Designing a minibinder against a T9SS C-terminal target domain-containing protein

The target was the T9SS C-terminal target domain-containing protein from Chryseotalea sanaruensis.

Target sequence: MTNARSLQITPDCDQFNVKVTVDQNNKVVLEVTGLKGKQLLHLVGNKGFAKQNISEEELNNLGKGSYVLIVIDQKGSENFCQKHVDFTIN

Starting binder sequence: MSDREFARVLRRKLGWSREHLRRVVEAFIRAAGLDDAARRFRRHFGSMSDVQAVRILRILIAAAAGPPTERVRRRTRRQILEVIRAAQ

In silico complex, binder last:
């Protein structure tokens, strides 16, 4: 029997870690550890650039600019972790 | 990263204007199928801080990760309207 309460406590996200590096060929390398559910990627960039549900292939076709990658571990409908990582393509 | 910190990154690092923020958040609300909430957002955006608008954006980002059920849609709408109401 589930005892549901509104405003559930944020799930434990300490093991969910994201690292983004940009190599010498401007290839974006995404390293995600502790993923428990569905990975989702959203990207924002300069001057109102925003894309939902992007692929890792799209990350490797970005033009020059500054970005924030939003990485989500969707573990359930109300149970998720998210991390934001800045990077720049020169 | 907090809502305040993210809003600062958008404006200062990424060069977002108030109009960029309005257009992106409104488009995300409409993409979630919440046209009425989008109209209310647009009507009240002028009284809304960047931090509040960013909070709506992050609600929508999280909701897009889940199944597109009526339950999720109703909860998302309620959360957005709560932020709008608090901005008045």
């Amino acid at each position: 029997m589930t005892n549901a309460r509104s405003l559930q406590i944020t799930p434990d996200c300490d093991q969910f870690n994201v690292k983004v590096t940009v190599d010498q060929n401007n290839k974006v390398v995404l390293e995600v550890t502790g993923l428990k559910g569905k990975q989702l990627l959203h990207l924002v960039g300069n001057k109102g650039f925003a894309k939902q549900n992007i692929s890792e292939e799209e990350l490797n076709n970005l033009g020059k600019g500054s970005y924030v990658l939003i990485v989500i571990d969707q573990k359930g409908s109300e149970n998720f972790c998210q991390k934001h990582v800045d990077f720049t393509i020169n | 990263m907090s809502d305040r910190e993210f809003a600062r990154v958008l404006r200062r690092k990424l060069g977002w204007s108030r109009e960029h923020l309005r257009r992106v958040v409104e488009a995300f609300i409409r993409a979630a199928g919440l046209d009425d909430a989008a109209r209310r957002f647009r009507r009240h955006f002028g009284s809304m801080s960047d931090v509040q608008a960013v909070r709506i954006l992050r609600i929508l980002i999280a909701a897009a990760a889940g199944p597109p059920t009526e339950r999720v849609r109703r909860r998302t709408r309620r959360q957005i309207l709560e932020v709008i109401r608090a901005a008045q």

All structures and effects on binding described here were computed by a prediction model, not measured in a laboratory.

Step 1. L10M/K13V/H20V/A62H was predicted to weaken binding greatly relative to the starting design, which served as the template, meaning the best design so far. In the template, binder L10 rested on target V44, K13 formed a salt bridge with target D86, H20 hydrogen-bonded to the backbone of target K47, and A62 lay against target F80. The variant could not be placed reliably on the target. Valine can supply neither a charge nor a side-chain hydrogen bond, which may have contributed, but no single edit could be blamed.

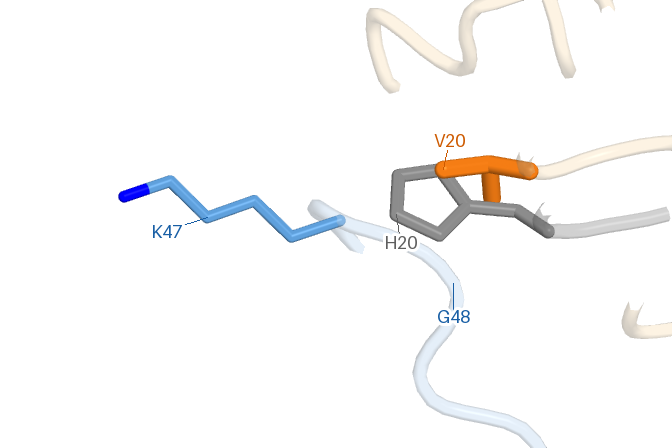
Binder edit H20V beside target K47 and G48, with the old side chain in gray, the new one in orange and target residues in blue. The close-ups each come from a single predicted structure, whose polar contacts are dashed; the description keeps to bonds found in a majority of the models.

Step 2. K13A/V24A gave a large predicted loss. In the binder's first helix, A13 gave up the salt bridge to target D86 and only grazed target N46. In the second helix, V24 had fitted against target G48 and A50, whereas A24 hardly reached G48. Both edits shortened a side chain, so the cost could have come from the missing charge pair, the looser packing or both.

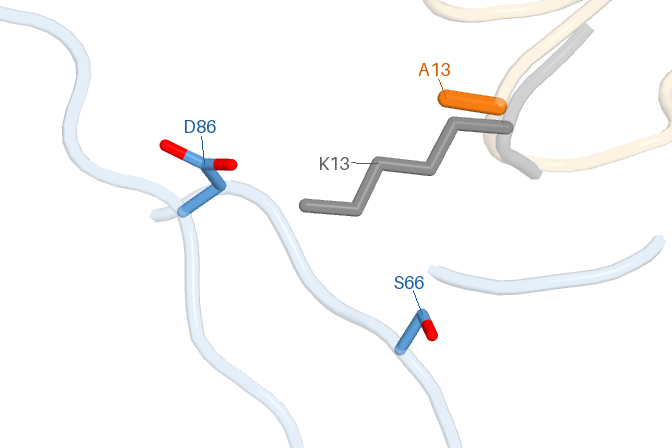
Binder edit K13A with target S66 and D86.

Step 3. F6N/F28I underperformed badly in silico. Binder F6 had covered target V44, V68 and H84, while F28 had leaned on target A50 and Q52. No dependable binding arrangement emerged for the variant. A small, polar asparagine is a poor match for a patch of valines, which made F6N a plausible cause, although its effect was not separated from that of F28I.

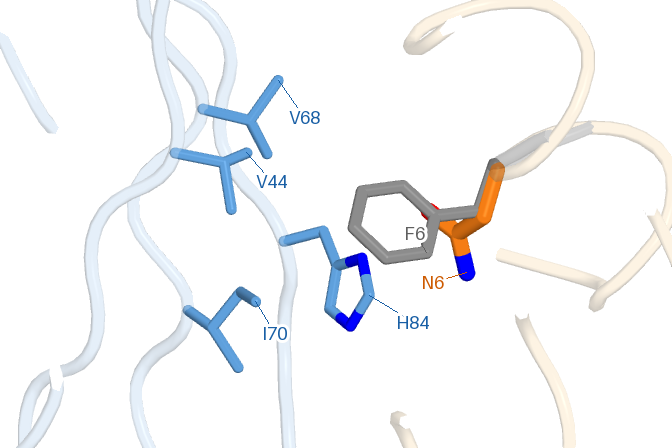
Binder edit F6N, overlaid on the template's pose, with target V44, V68, I70 and H84.

Step 4. The predicted effect of V24E/R58H was strongly negative. Binder H58 still touched target H84, as the arginine had, but E24 kept target G48 and lost A50. Farther away, binder F6 and L10 came off target V44, and L14 lost its backbone hydrogen bond to target K47 while picking up target V68. A carboxylate beside small, uncharged target residues may have unsettled the neighbouring helix as well.

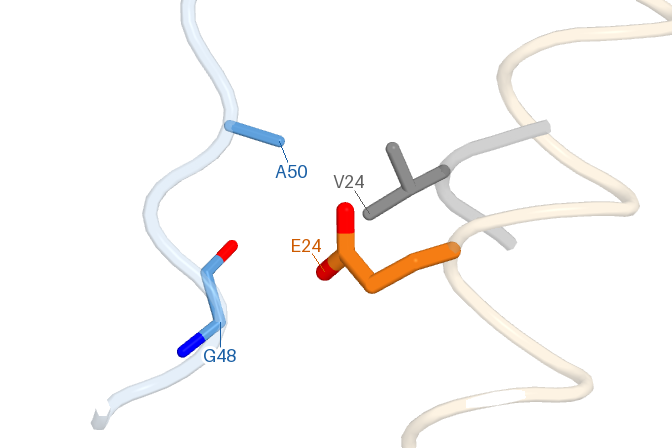
Binder edit V24E with target G48 and A50.

Step 5. L14F/H20Y was predicted to diminish binding sharply. Binder L14 had nestled among target V44, G45 and S66, with its backbone bonded to that of target K47, and H20 had lain along target K47 and G48. The variant's position on the target was too uncertain to interpret. Where two backbones approach this closely, larger aromatic side chains may simply lack room.

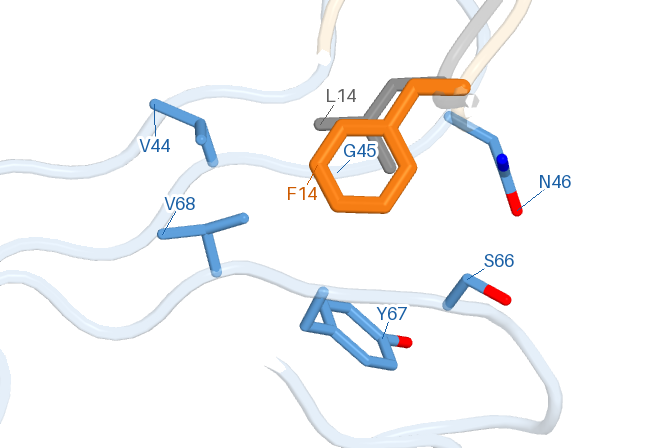
Binder edit L14F with target V44, G45, N46, S66, Y67 and V68.

Step 6. H20N/R58N produced a predicted gain and became the template. Binder N20 did what the histidine had done, contacting target K47 and G48 and hydrogen-bonding to the K47 backbone, a task well suited to a compact amide. N58 gave up the arginine's contact with target H84, while binder R23 gained a hydrogen bond to the backbone of target G48. That bond may have helped, but neither edit could be credited alone.

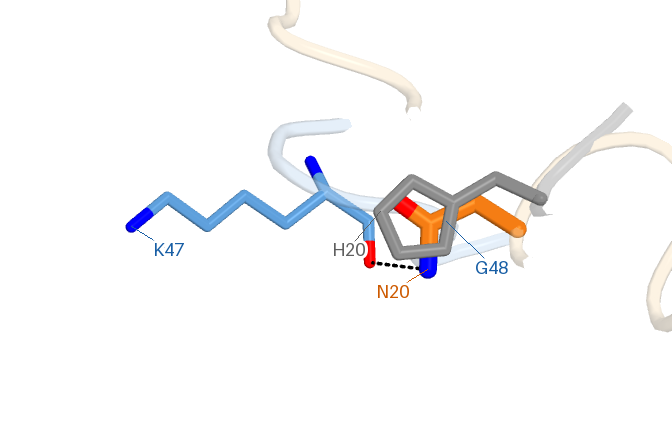
Binder edit H20N with target K47 and G48.

Step 7. M1L/L10M/L14Y/P67S underperformed the template by a wide margin in silico. Binder M1 had touched target H84, L10 and L14 had shared target V44, and P67 had only brushed target G76 and S77. The modelled complex was unreliable, so new contacts could not be assigned. As in step 5, an aromatic ring had replaced binder L14, which suggested a size limit there without proving one.

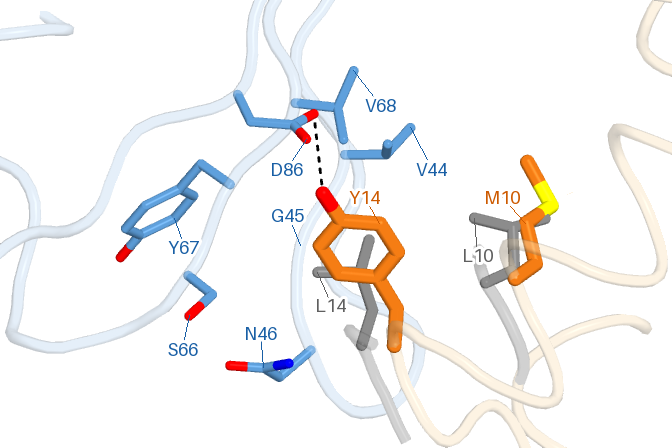
Binder edits L14Y/L10M with target V44, G45, S66, V68 and D86.

Step 8. For W16Q/N20D/P67H/R75N, the predicted effect was negative. Binder Q16 preserved the hydrogen bond to the backbone of target G45 but lost the tryptophan's packing against target V44, K47 and G48. D20 bonded to the backbone of target G48 instead of K47, H67 reached target S77, and N75 dropped the salt bridge to target E78. Losing the broad indole surface or the charge pair could have outweighed the new contacts.

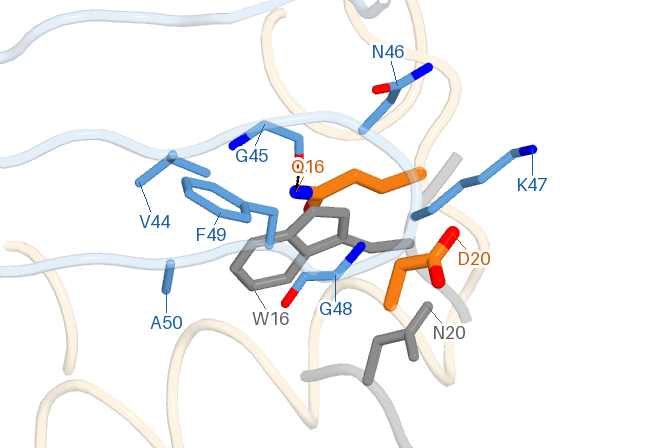
Binder edits W16Q/N20D with the target stretch from V44 to A50.

Step 9. A31G/A64S was predicted to strengthen binding, and both edits were carried forward. Binder A31 had scarcely touched target Q52, and G31 made no stable contact. In the fourth helix, S64 retained the backbone hydrogen bond to target Q74 and added a hydrogen bond to target H42. A hydroxyl pairing with the imidazole was the most visible explanation, though a contribution from the glycine could not be excluded.

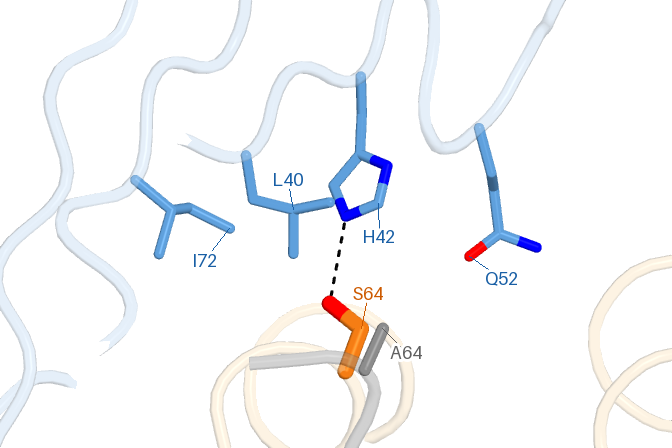
Binder edit A64S with target L40, H42, Q52 and I72.

Step 10. G31A/I61F left predicted binding about the same, so the template stood. Binder residue 31 stayed clear of the target, and F61 lay on target H42 and I70 just as the isoleucine had. Elsewhere, binder F6 gained target V68, and L14 gained packing and a backbone hydrogen bond with target N46. Added contacts thus did not guarantee a better prediction.

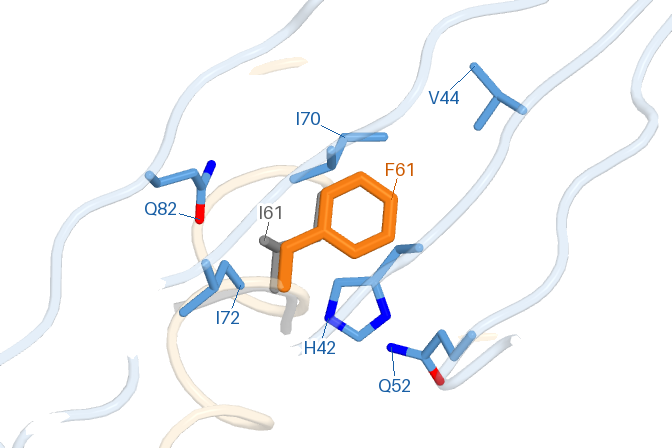
Binder edit I61F with target H42, V44, Q52, I70, I72 and Q82.

Step 11. I61F/G66M was roughly neutral in silico and was not adopted. Binder F61 reached target Q52 as well as H42 and I70. M66 laid a flexible, nonpolar side chain on target F80, whereas the glycine had only skimmed target Q74 and S77. However, binder A65 lost target F80, and S64 lost its backbone bond to target Q74, so the changes may have cancelled out.

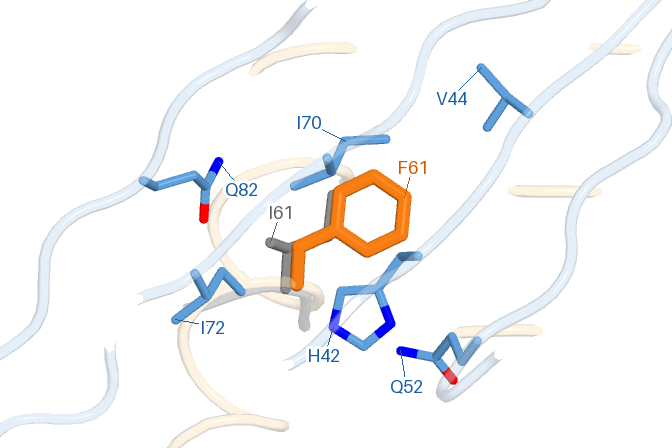
Binder edit I61F among target residues including H42, Q52 and I70.

Step 12. N20D/S64A brought a predicted loss. Binder D20 stayed against target K47 and G48 but no longer bonded to the K47 backbone. A64 lost the hydrogen bonds to target H42 and Q74 and made only glancing contact with target Q52. Aspartate lacks the hydrogen-bond donor of asparagine, and alanine lacks the hydroxyl of serine, so weaker polar anchoring at either site was a reasonable explanation in this template.

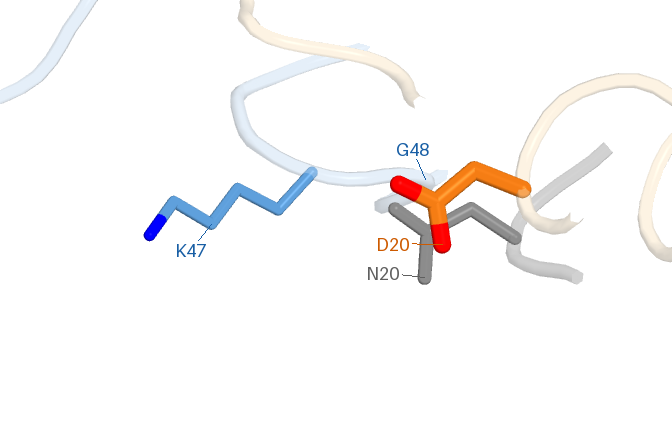
Binder edit N20D with target K47 and G48.

Step 13. G15R/R23A made no appreciable difference to predicted binding, and the template was retained. Binder R15, like the glycine, remained at the fringe of target K47. A23 lost the hydrogen bond to the backbone of target G48 that had appeared in step 6. That bond therefore seemed dispensable, which cast doubt on it as the source of the earlier predicted gain.

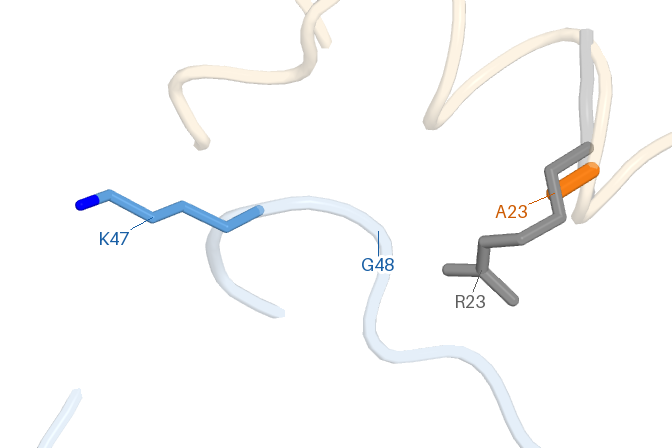
Binder edit R23A with target K47 and G48.

Step 14. A27D/I61F/S64A/G66M outperformed the template in silico and replaced it. Binder F61 spread across target H42, V44, Q52 and I70 and formed a backbone hydrogen bond with H42. A64 traded the serine's hydrogen bonds for packing against target Q52, and M66 took over target F80 from binder A65. Binder L14 also engaged target N46, while D27 had no lasting target contact. Since I61F/G66M had been neutral in step 11, the difference lay in adding A27D/S64A. The smaller residue at 64 may have let the ring settle more fully, but the contacts did not explain any role for D27.

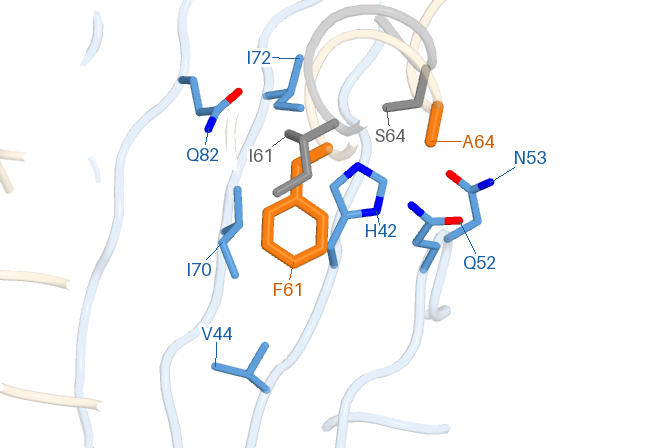
Binder edits I61F/S64A with target residues including H42, V44, Q52 and I70.

Step 15. M1Q/L14T/W16N/N20Q was predicted to weaken binding severely. Binder Q1 almost left target H84, and T14 lost target N46 and S66 along with the backbone bond to target K47. N16 hydrogen-bonded to the backbones of target G45, K47 and G48 but no longer covered target V44, while Q20 kept the contacts of N20. Binder F6 also slipped off target V44 and V68. Extra polar bonds apparently could not make up for the disrupted nonpolar cluster.

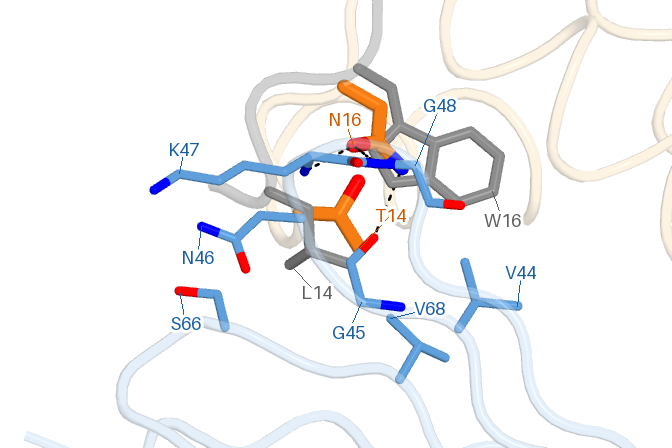
Binder edits L14T/W16N with target V44 through G48, S66 and V68.

Step 16. A large predicted loss followed M1S/L14E. Binder M1 had rested on target H84, and L14 had been surrounded by target V44, G45, N46, S66 and V68. The variant yielded no trustworthy arrangement with the target. Burying a carboxylate beside valines is generally costly, so L14E was the likelier cause, although M1S was not tested separately.

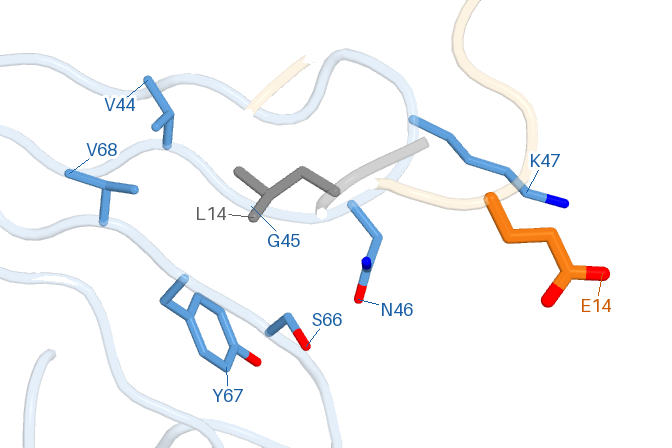
Binder edit L14E, overlaid on the template's pose, with target V44 through K47 and S66 through V68.

Step 17. K13H/W16L had a strongly negative predicted effect. Binder H13 lost both the contact with target S66 and the salt bridge to target D86. L16 touched target N46 in place of V44, K47 and G48, and the hydrogen bond to target G45 disappeared. The binder shifted as a whole, its F6 moving from target V44 and V68 to I70. Histidine is shorter than lysine and mostly uncharged, and leucine lacks the indole's breadth and NH group, so either edit could have loosened the binder's alignment.

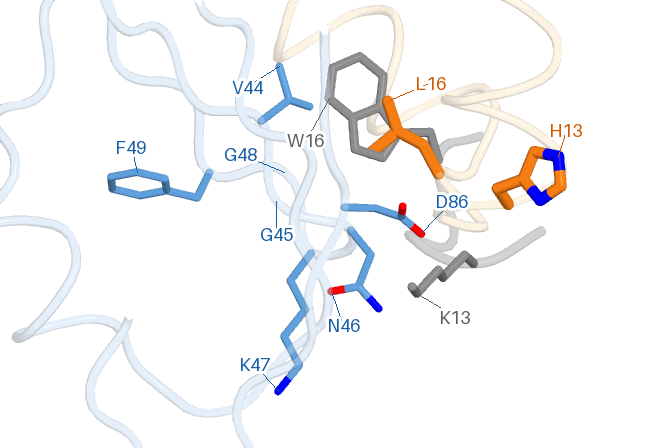
Binder edits W16L/K13H with target V44 through F49 and D86.

Step 18. F61T/A65V was predicted to diminish binding. Binder T61 kept only the packing against target H42, losing the backbone bond and target V44, Q52 and I70. V65 held on to target L40 and I72 and added Q74 and F80. Meanwhile, binder N58 lost a hydrogen bond to target Q82, and A64 left target Q52. The valine's wider reach apparently did not offset removal of the aromatic ring.

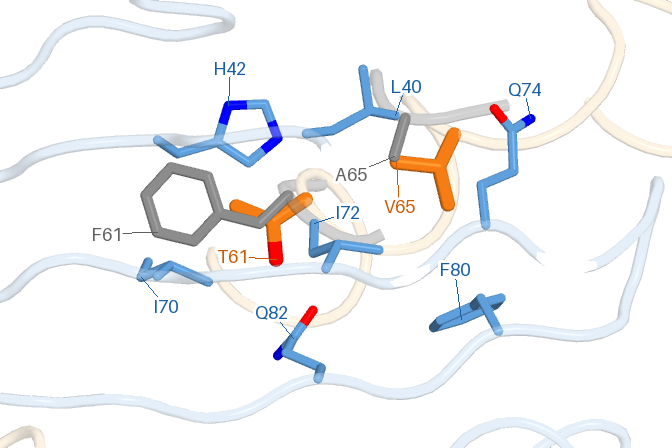
Binder edits F61T/A65V with target L40, H42, I70, I72, Q74, F80 and Q82.

Step 19. N20D/L81E performed about as well as the template in silico and was not kept. Binder D20 lay against target K47 and G48 as N20 had, and residue 81 had no stable target contact in either form. Unlike in step 12, the template's N20 had no hydrogen bond to target K47 to lose, which may explain why aspartate was tolerated here.

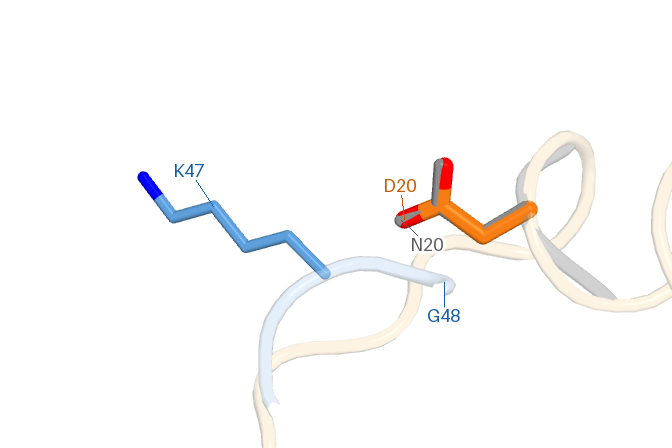
Binder edit N20D beside target K47 and G48.

The best design was the one from step 14. It differed from the start by H20N/A27D/A31G/R58N/I61F/G66M, with position 64 back at alanine. It far outperformed the starting design in silico, and its interface was predicted with confidence.

Final binder sequence: MSDREFARVLRRKLGWSRENLRRVVEDFIRGAGLDDAARRFRRHFGSMSDVQAVRILNILFAAAAMPPTERVRRRTRRQILEVIRAAQ

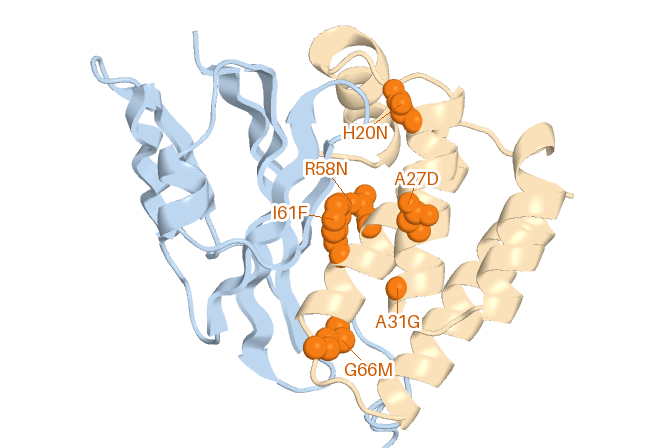
The whole final complex, with the target in pale blue, the binder in pale orange and side chains that differ from the start as orange spheres.

The predictions favored a binder that covered target V44 and V68 with nonpolar side chains while following the backbone from G45 to G48. Binder F6, L10, L14 and W16 carried this part of the interface. Position 14 appeared to need leucine's size and shape, and position 16 a broad ring that could also donate a hydrogen bond. Around them, the favored design had a long, positive K13 facing target D86, nonpolar V24 and F28 over target A50, and a compact polar residue at 20 beside target K47 and G48.

Along the binder's fourth helix and the following loop, the predictions favored a combination: aromatic F61 across target H42, V44, Q52 and I70, alanines at 62, 64 and 65, methionine at 66 on target F80, and N58 hydrogen-bonding to target Q82 and H84. Binder positions 15, 23 and 81 appeared more forgiving.

The predictions argued against aromatic, polar or charged replacements for binder L14, smaller residues in place of F6, W16 or F61, an acidic or smaller residue at 24, and loss of the charge at 13. Because these edits always came in groups, each preference remained an inference about its position.